# Redesigning a minibinder for a DUF659 domain-containing protein

An aspartate followed directly by a glycine and a tryptophan marks the most distinctive corner of this site. It offers a negative charge, an open stretch of backbone and a broad aromatic surface side by side. The target is a DUF659 domain-containing protein from *Rhizophagus irregularis*, and the binder is a 94-residue helical minibinder. Structures and outcomes alike are a prediction model's view of the interface; nothing was measured in a lab.

Target sequence: MQSISNEDQQELEFLLDRAFYSTGIPFNTIDNENFQIFLKKACPSFKIPTQAATKNVLNKPPYFCLTSDGWSNINKEPLINYMITTPKPIFYKSVNTKKQSYNAENIAKGIEDVMIEAGINKFVAVITDNANNMKAAWRILKEKYPNKIFLGC

Starting design: MSKKEKKYIKKRIRRRAMKLFHANALALAIEQLGEKKAVDFSEKIMKTPRAKKYVKKYVDIKMSGENSLEKTDELLDEVQEFIEEEIEKLIKEQ

The two are predicted to dock like this:
């Protein structure tokens, strides 16, 4: 049985992310059971960076910042990418908003759902763009979470 | 990709970089400066010429696509060092 160092673990994560980025394969492929079986067979000691593995990283001290970034993929699908900064940014998830209205209430709910899923009490701040619908969403969230920081840039 | 599409993607990447660096600065500053000073610091550091240079470099890396993850990781280390230097300057001036 082969164990790997922390440096080797980080290098494998880097190479895997690069492989997905350069080929255009969706990042959520990493959560596919057959893909994980292949990786476990190839390198049993590699800790696969799944959504569950990302949550393990989130057990660090509570100075997390959430950033959101609205994006359209090559197929024109509306996506929101969520990154968590600890302090280096890590990708958390992409959410397809489908054809839901992009109003302040839906934006606030989307942000809140991500924070609750990842551990609401660890988040000190949310940073978005400065659009008016985002500012309205901050006001909704600030009413529920007056101790959290909401910024735009 | 058309000129219009490339310009749109570049703008989106720039906005992402702004948010990530702002979040990085805030996360690093909160424990050392407290919430109010950390918010002020994070907003001010993002307006500095050096922060703007890092944002541009991030955009250039992502638009090229070549070795993007490795170059991004190296850039984020430089950004964190920059932010930590500026926090230390503030603490020493108090």
């Amino acid at each position: 049985m082969q164990s790997i160092s922390n440096e080797d673990q980080q290098e494998l994560e880097f190479l895997l992310d690069r492989a997905f980025y350069s080929t255009g394969i969706p990042f959520n492929t990493i959560d596919n059971e057959n893909f994980q079986i292949f990786l476990k067979k190839a390198c049993p000691s590699f800790k696969i960076p799944t959504q569950a593995a990302t949550k393990n990283v989130l057990n660090k001290p509570p100075y997390f910042c959430l950033t959101s970034d609205g994006w359209s993929n090559i197929n024109k699908e509306p996506l929101i990418n969520y990154m968590i900064t600890t302090p280096k940014p890590i990708f958390y998830k992409s959410v397809n908003t489908k054809k839901q209205s992009y109003n302040a209430e839906n934006i606030a709910k989307g942000i809140e759902d991500v924070m609750i899923e990842a551990g609401i009490n660890k988040f000190v701040a949310v940073i978005t763009d400065n659009a008016n619908n985002m500012k309205a969403a901050w006001r909704i969230l600030k009413e529920k979470y007056p101790n959290k920081i909401f910024l735009g840039c | 990709m058309s000129k219009k599409e490339k310009k749109y993607i570049k703008k989106r990447i720039r906005r992402r970089a702004m948010k990530l660096f702002h979040a990085n600065a805030l996360a690093l500053a909160i424990e050392q400066l407290g919430e109010k000073k950390a918010v002020d610091f994070s907003e001010k550091i993002m307006k500095t010429p050096r922060a703007k240079k890092y944002v541009k470099k991030y955009v250039d890396i992502k638009m090229s696509g070549e070795n993007s993850l490795e170059k991004t990781d190296e850039l984020l280390d430089e950004v964190q060092e920059f932010i930590e230097e500026e926090i230390e300057k503030l603490i020493k001036e108090q």

The aspartate is target D69, with G70 and W71 beside it. In the starting model, binder helix 1 brings R12, R16 and K19 to D69, while L20, H22, A23 and L26 lie over target strands that include T67, M83, T85, I127, I149 and L151. Helix 2 adds E35 and V39 near I149. Helix 4 places D73, L76 and D77 around target K88 and P89. Each variant below is compared with the baseline, meaning the best design so far, which at first is the starting design.

1. The first variant carried A23L, in the middle of helix 1. The alanine had rested on target C65 and T85. With leucine there, the design was far less likely to bind, by the model, and the baseline stayed as it was. The model gave no trustworthy placement for L23, so there are no new contacts to read. Leucine is much bulkier than alanine, and perhaps the space beside C65 and T85 could not take it.

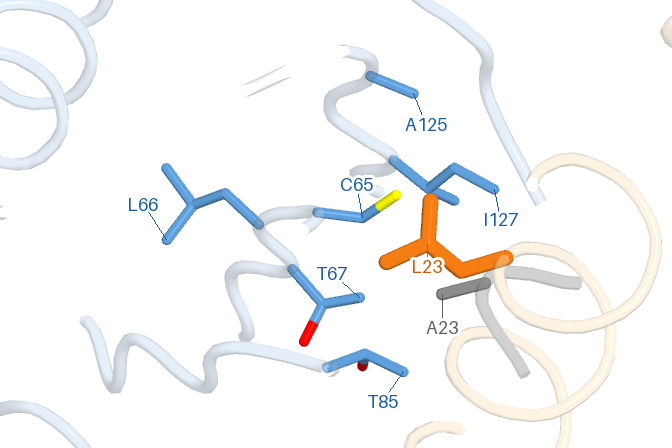
Close-up of A23L near target residues C65, T85 and I127, with the old side chain in gray, the new one in orange and the target's residues in blue. Here and below, any dashes link polar atoms that lie close in one sampled model; a bond that most other predictions lack is treated as absent in the text.

2. Next came K19M, also on helix 1. K19 lay against target T67, I127, T128 and C153, hydrogen-bonded to the backbone of S68 and formed a salt bridge with D69. The variant was about as likely to bind as the baseline, by the model, so it was not carried forward. M19 lost the hydrogen bond and the salt bridge but kept the packing, now touching D69 as well. Methionine is also long, which may be why the uncharged side chain served about equally well.

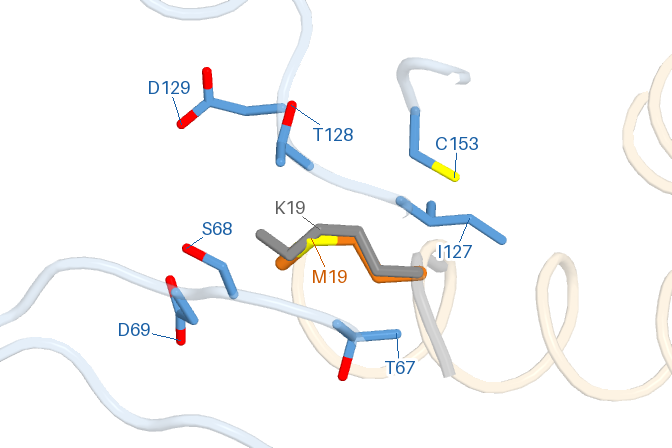
Close-up of K19M beside target residues T67, D69, I127 and C153.

3. This variant combined N24L+D73R+L76K. On helix 1, N24 only grazed target T85 and P87. On helix 4, D73 formed a salt bridge with K88, and L76 sat against K88 and P89. The model judged the trio less likely to bind, and the baseline was kept. L24 made the same light contacts as before, R73 paired with target D8 instead, and K76 held on to nothing lasting. Two new positive charges near the positive K88 may have hurt, though the three mutations cannot be separated.

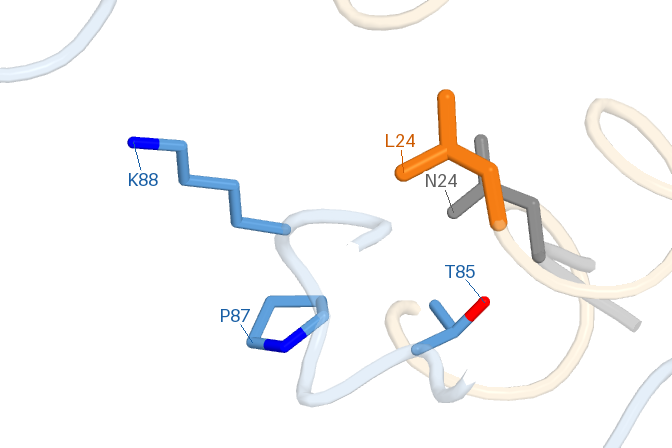
Close-up of N24L with target residues T85, P87 and K88.

4. L69M changed a helix 4 residue that had no lasting contact with the target. By the model, the variant was neither more nor less likely to bind, and the baseline did not change. M69 now lay against target E13 and F14, and binder R16 also touched Y21. Both side chains are nonpolar and similar in size, so a small effect is unsurprising.

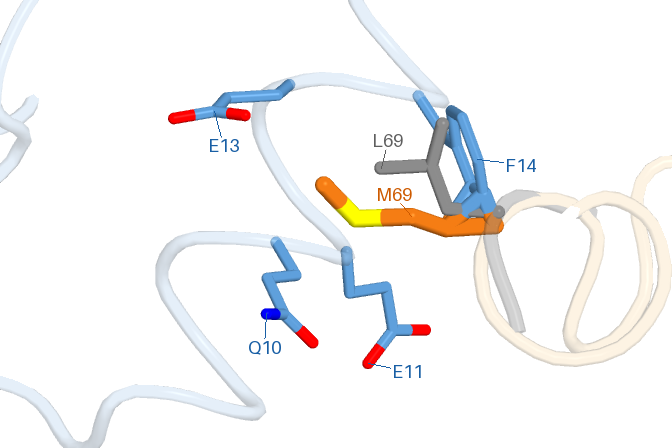
Close-up of L69M near target residues E13 and F14, with the old binder laid onto the new pose.

5. Three helix 1 mutations came together here: I9L+L20I+A23S. I9 had brushed target W71, L20 had covered T67, M83 and P89, and A23 had touched C65 and T85. The likelihood of binding was about the same, by the model, and the baseline stood. L9 lost its light contact and I20 let go of T67, while S23 kept both neighbors and gained a hydrogen bond to T85. Elsewhere, R12 lost its hydrogen bond to the backbone of G70. All three swaps nearly preserve side-chain size, which may explain the small net effect.

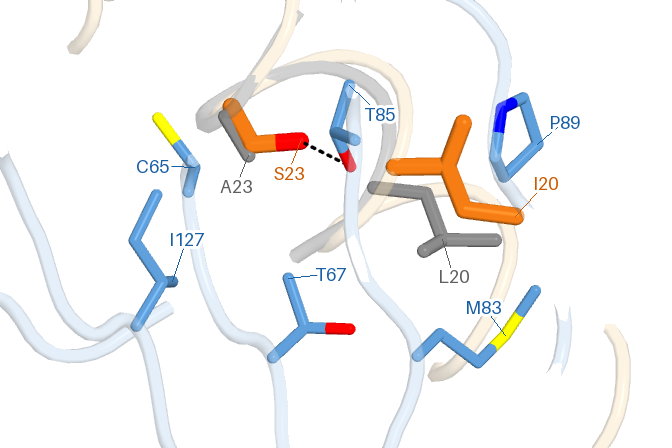
Close-up of A23S and L20I around target residues C65, T67, M83, T85 and P89.

6. I30L+L69Y+L76W spanned two helices. I30, near the end of helix 1, leaned on target V124; L69 had no lasting contact; L76 sat against K88 and P89. This variant was far more likely to bind, by the model, and became the new baseline. L30 reached Y63 and I149 as well as V124, W76 kept both of its neighbors, and Y69 still held nothing steady. Binder N24 also gained a hydrogen bond to the backbone of P87. Tryptophan's larger aromatic surface over K88 and P89 is one plausible source of the gain, but the trio was not tested apart.

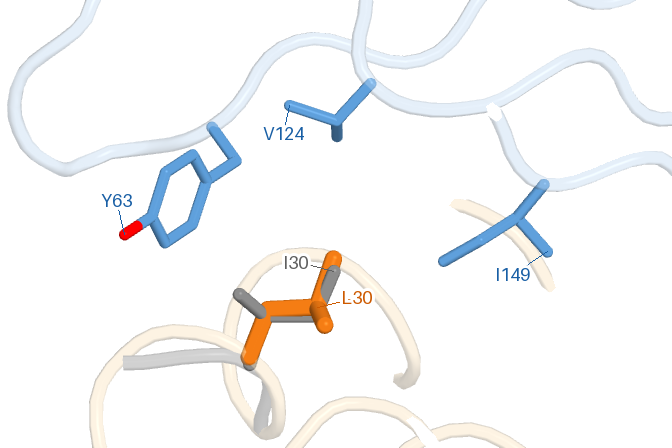
Close-up of I30L beside target residues Y63, V124 and I149.

7. On that baseline, the next variant was R12I+L20W+L30M. R12 had a salt bridge with D69, a hydrogen bond to the backbone of G70 and packing on W71. L20 covered T67, M83 and P89, and L30 covered Y63, V124 and I149. The model rated the result far less likely to bind, so the baseline held. I12 touched only W71, W20 added a hydrogen bond to T67, and M30 dropped V124. K19 lost its salt bridge with D69 and E31 its contact with P61. New contacts appeared elsewhere: K62 paired with D17, E66 touched Q10, and the backbone of N67 hydrogen-bonded to E13. Nonpolar isoleucine cannot make the arginine's polar contacts, which may be part of the problem.

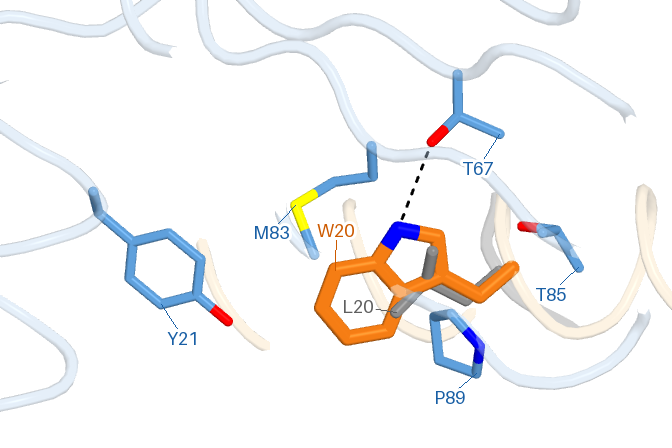
Close-up of L20W near target residues T67, M83 and P89, with the old binder laid onto the new pose.

8. R12K changed that same arginine alone, with its links to D69, G70 and W71. By the model, the variant was about equally likely to bind, and the baseline remained. K12 kept the hydrogen bond to the backbone of G70 and the packing on W71 but not the salt bridge with D69. K19 lost its own salt bridge there too, and E31 left P61. Lysine, like arginine, is long and positively charged, which may be enough here.

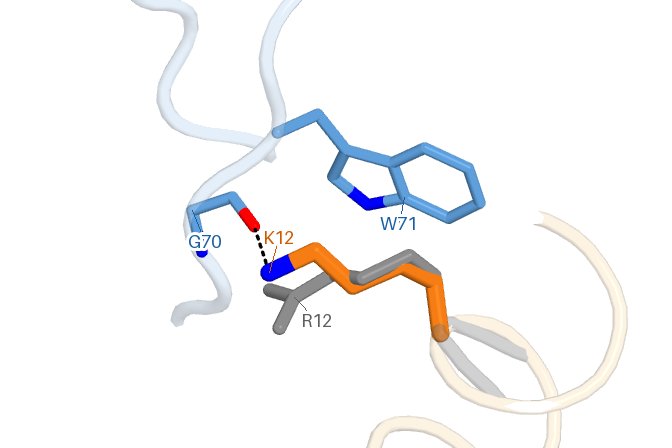
Close-up of R12K at target residues G70 and W71, with the old binder laid onto the new pose.

9. A23P+L26Q+L28A altered three neighbors on helix 1. A23 touched target T85, L26 made slight contact with C65, A125, I149 and L151, and L28 rested on P87. The combination was far less likely to bind, by the model, leaving the baseline in place. The binder sat differently: P23 met T67 and C153, Q26 met I127 and L151 and hydrogen-bonded to the backbone of G152, and A28 held nothing lasting. Proline fits poorly inside a helix, so it may have contributed, though no single mutation can be blamed.

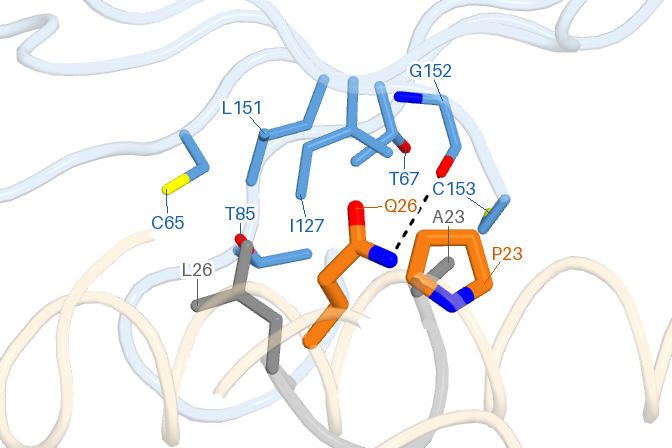
Close-up of L26Q and A23P near target residues T85, I127, L151 and G152.

10. R12W+K19Y+V39Y brought in three aromatics. R12 and K19 were the polar partners of D69 described above, and V39 on helix 2 lay on I149 and L151. Binding became far less likely, by the model, and the baseline was retained. None of the three new side chains had a placement reliable enough to interpret. The mutations removed two positive charges near D69 and added bulk at all three positions, either of which could matter.

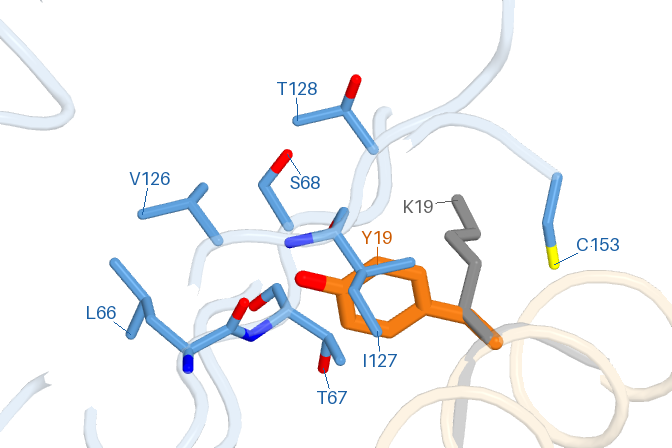
Close-up of K19Y near target residues T67, S68, I127 and C153, with the variant laid onto the earlier design's pose.

11. L30I restored the original isoleucine at position 30, where leucine touched Y63, V124 and I149. The model saw about the same likelihood of binding, and the baseline kept its leucine. I30 still met Y63 and V124 but lost I149. The two side chains are equally nonpolar and alike in size, so the site may accept either.

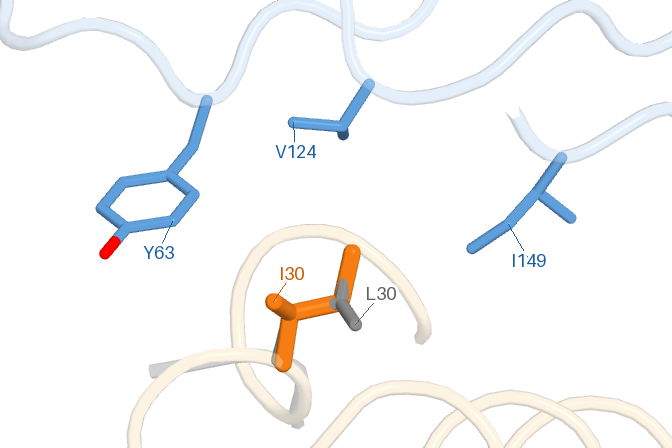
Close-up of L30I beside target residues Y63, V124 and I149, with the old binder laid onto the new pose.

12. R12L+L26A+W76D touched both ends of the interface. R12 engaged D69, G70 and W71; L26 made its slight strand contacts; W76 covered K88 and P89. By the model, this variant was far less likely to bind, and the baseline was unchanged. The binder shifted. L12 kept only W71, A26 barely met L151, and D76 kept only K88. Y8 moved onto W71, R15 hydrogen-bonded to the backbone of G70 and R16 to Y21, while L20 lost T67, A23 lost T85 and N24 lost its hydrogen bond at P87. All three replacements are smaller, so lost surface is a reasonable suspect.

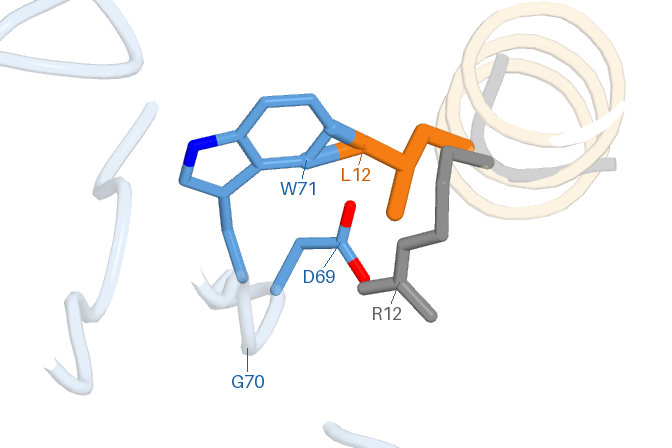
Close-up of R12L near target residues D69, G70 and W71, with the old binder laid onto the new pose.

13. L20K+L26Y+E31K came next on helix 1. L20 covered T67, M83 and P89, L26 had its light contacts, and E31 lay on P61 and Y63. The model found the variant far less likely to bind, and the baseline stayed. K20 lost T67, Y26 settled firmly on A125, I149 and L151, and K31 kept only Y63. A23 gained I127, but H22 lost it, and R12 lost both D69 and the backbone of G70. Charged lysine is a poor match for nonpolar M83 and P89, one possible cause among three.

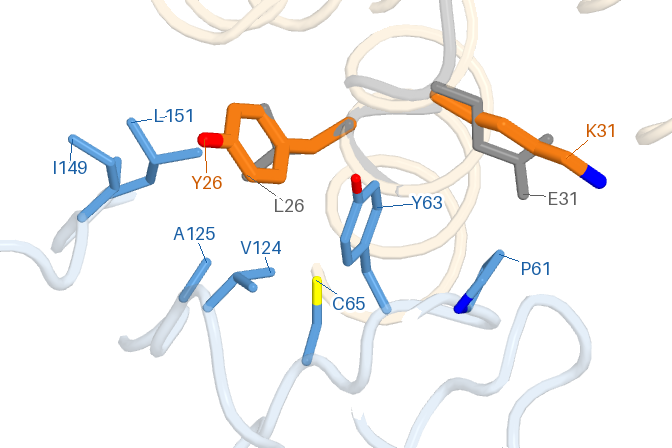
Close-up of L26Y and E31K around target residues Y63, A125, I149 and L151.

14. L26A tested that position alone, where leucine had only slight contact with C65, A125, I149 and L151. The variant was far less likely to bind, by the model, so the baseline was kept. A26 retained a trace of contact with L151, and the binder shifted. I9 moved onto S22 and R16 onto Y21, with a hydrogen bond, while H22 lost I127, A23 lost T85 and L28 lost P87. Alanine may simply be too small to fill the leucine's place.

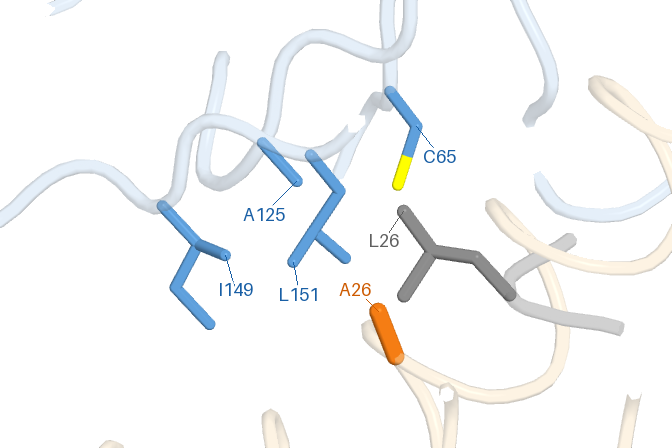
Close-up of L26A near target residues C65, A125, I149 and L151.

15. L20E+A23R+L28K introduced three charges. L20 had covered T67, M83 and P89, A23 had touched T85, and L28 had rested on P87. Binding was far less likely, by the model, and the baseline survived. E20 came close to D69, and K28 held nothing. R23 made many contacts: a salt bridge with D69, hydrogen bonds to the backbone of S68, T128 and C153, and packing on I127 and C153. The pose shifted, with I13 reaching Y21 and L26 reaching I127 and L151, but R12 lost D69, G70 and W71 altogether. Two negative charges close together, E20 and D69, should repel, which may have contributed.

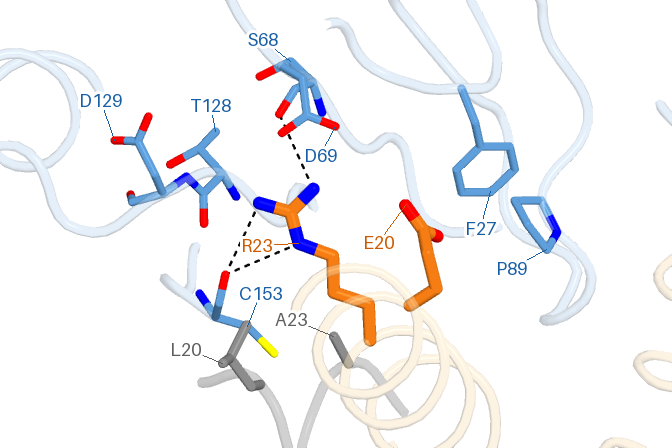
Close-up of A23R and L20E around target residues S68, D69, P89 and C153.

16. K19D+L30Y+V39M combined changes on helices 1 and 2. K19 had its packing and polar contacts around D69, L30 lay on Y63, V124 and I149, and V39 on I149 and L151. This variant too was far less likely to bind, by the model, and the baseline did not move. D19 kept T67, I127 and C153 but neither polar link, Y30 kept all its neighbors, and M39 kept only I149. L20 lost T67 and E31 lost P61. A negative side chain near the negative D69 is a likely handicap, though not an isolated one.

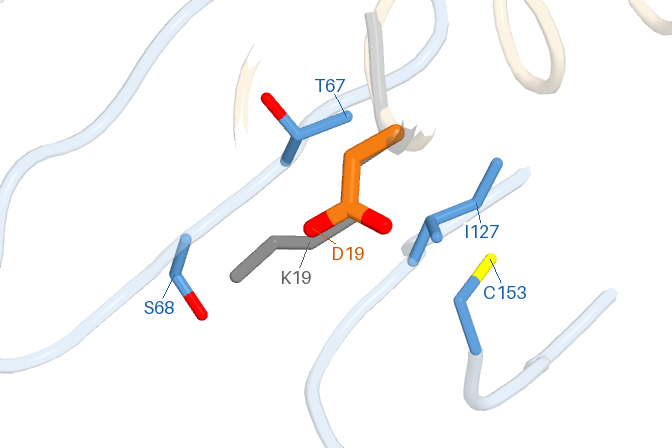
Close-up of K19D near target residues T67, S68, I127 and C153, with the old binder laid onto the new pose.

17. K19S changed only the lysine, with its packing on T67, I127, T128 and C153 and its links to S68 and D69. The model called it less likely to bind, and the baseline stayed put. S19 touched T67 alone. R15 gained a salt bridge with D129, but R12 lost its own with D69 and E31 left P61. Serine is probably too short to cover what the lysine covered.

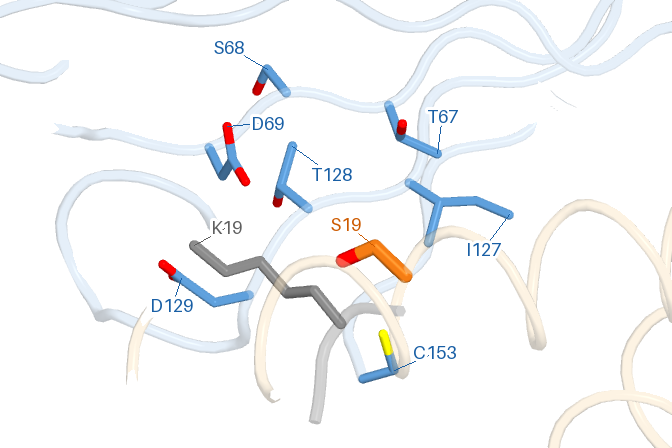
Close-up of K19S beside target residues T67, D69, I127 and C153.

18. A27L enlarged a helix 1 alanine that had only brushed target Y63, C65 and P87. The variant was more likely to bind, by the model, and became the new baseline. L27 lay firmly against Y63, F64, C65, T85 and P87, at the cost of E31's contact with P61. The extra nonpolar surface probably accounts for the gain.

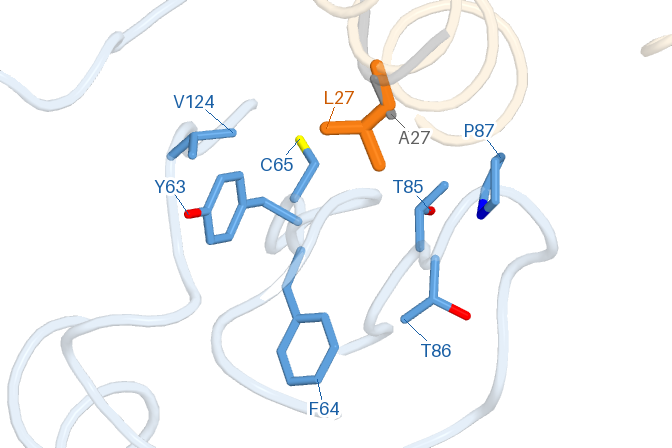
Close-up of A27L among target residues Y63, F64, C65, T85 and P87.

That variant is the overall best. It carries A27L+I30L+L69Y+L76W relative to the starting design and is far more likely to bind than that design, by the model.

Final design: MSKKEKKYIKKRIRRRAMKLFHANALLLALEQLGEKKAVDFSEKIMKTPRAKKYVKKYVDIKMSGENSYEKTDELWDEVQEFIEEEIEKLIKEQ

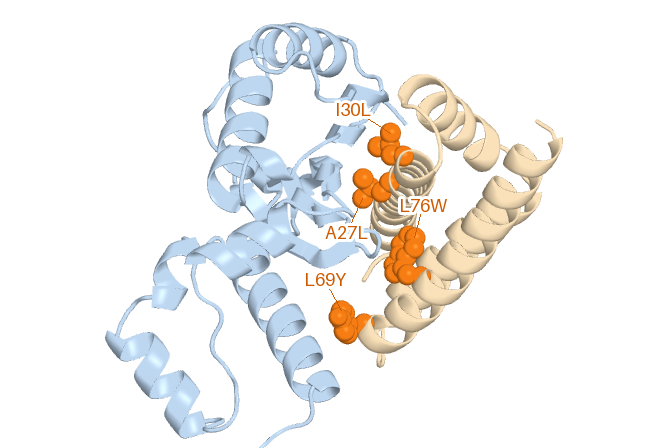
The whole final complex, with the target in pale blue, the binder in pale orange and the side chains that differ from the start as orange spheres.

## What this target wants from a binder

The predictions favor a long, positive side chain at binder position 12, facing target D69, G70 and W71. Arginine and lysine scored alike, while nonpolar replacements appeared only in groups that fared far worse. Position 19 seems to need length more than charge: methionine matched lysine, serine did worse, and aspartate and tyrosine appeared only in failing groups.

Along the middle of helix 1, size matters position by position. Position 23 favors something small: alanine works, serine was tolerated alongside other changes, and leucine alone was strongly disfavored. Position 26 favors leucine over alanine, and position 27 favors leucine over alanine too. Position 30 accepts leucine or isoleucine. Position 20 looks best nonpolar and moderate in size, although its tryptophan, lysine and glutamate versions were never tested alone.

On helix 4, tryptophan at position 76 covers target K88 and P89 and arrived with the largest gain, shared with two other mutations. Acids at positions 73 and 77 pair with K88 in the final model, so adding positive charge there looks unwise, though that too was tested only in combination.

In short, the predictions favor positive charge near D69, negative charge near K88 and well-fitted nonpolar side chains between them. They speak against bulk at position 23, lost bulk at position 26 and a short side chain at position 19.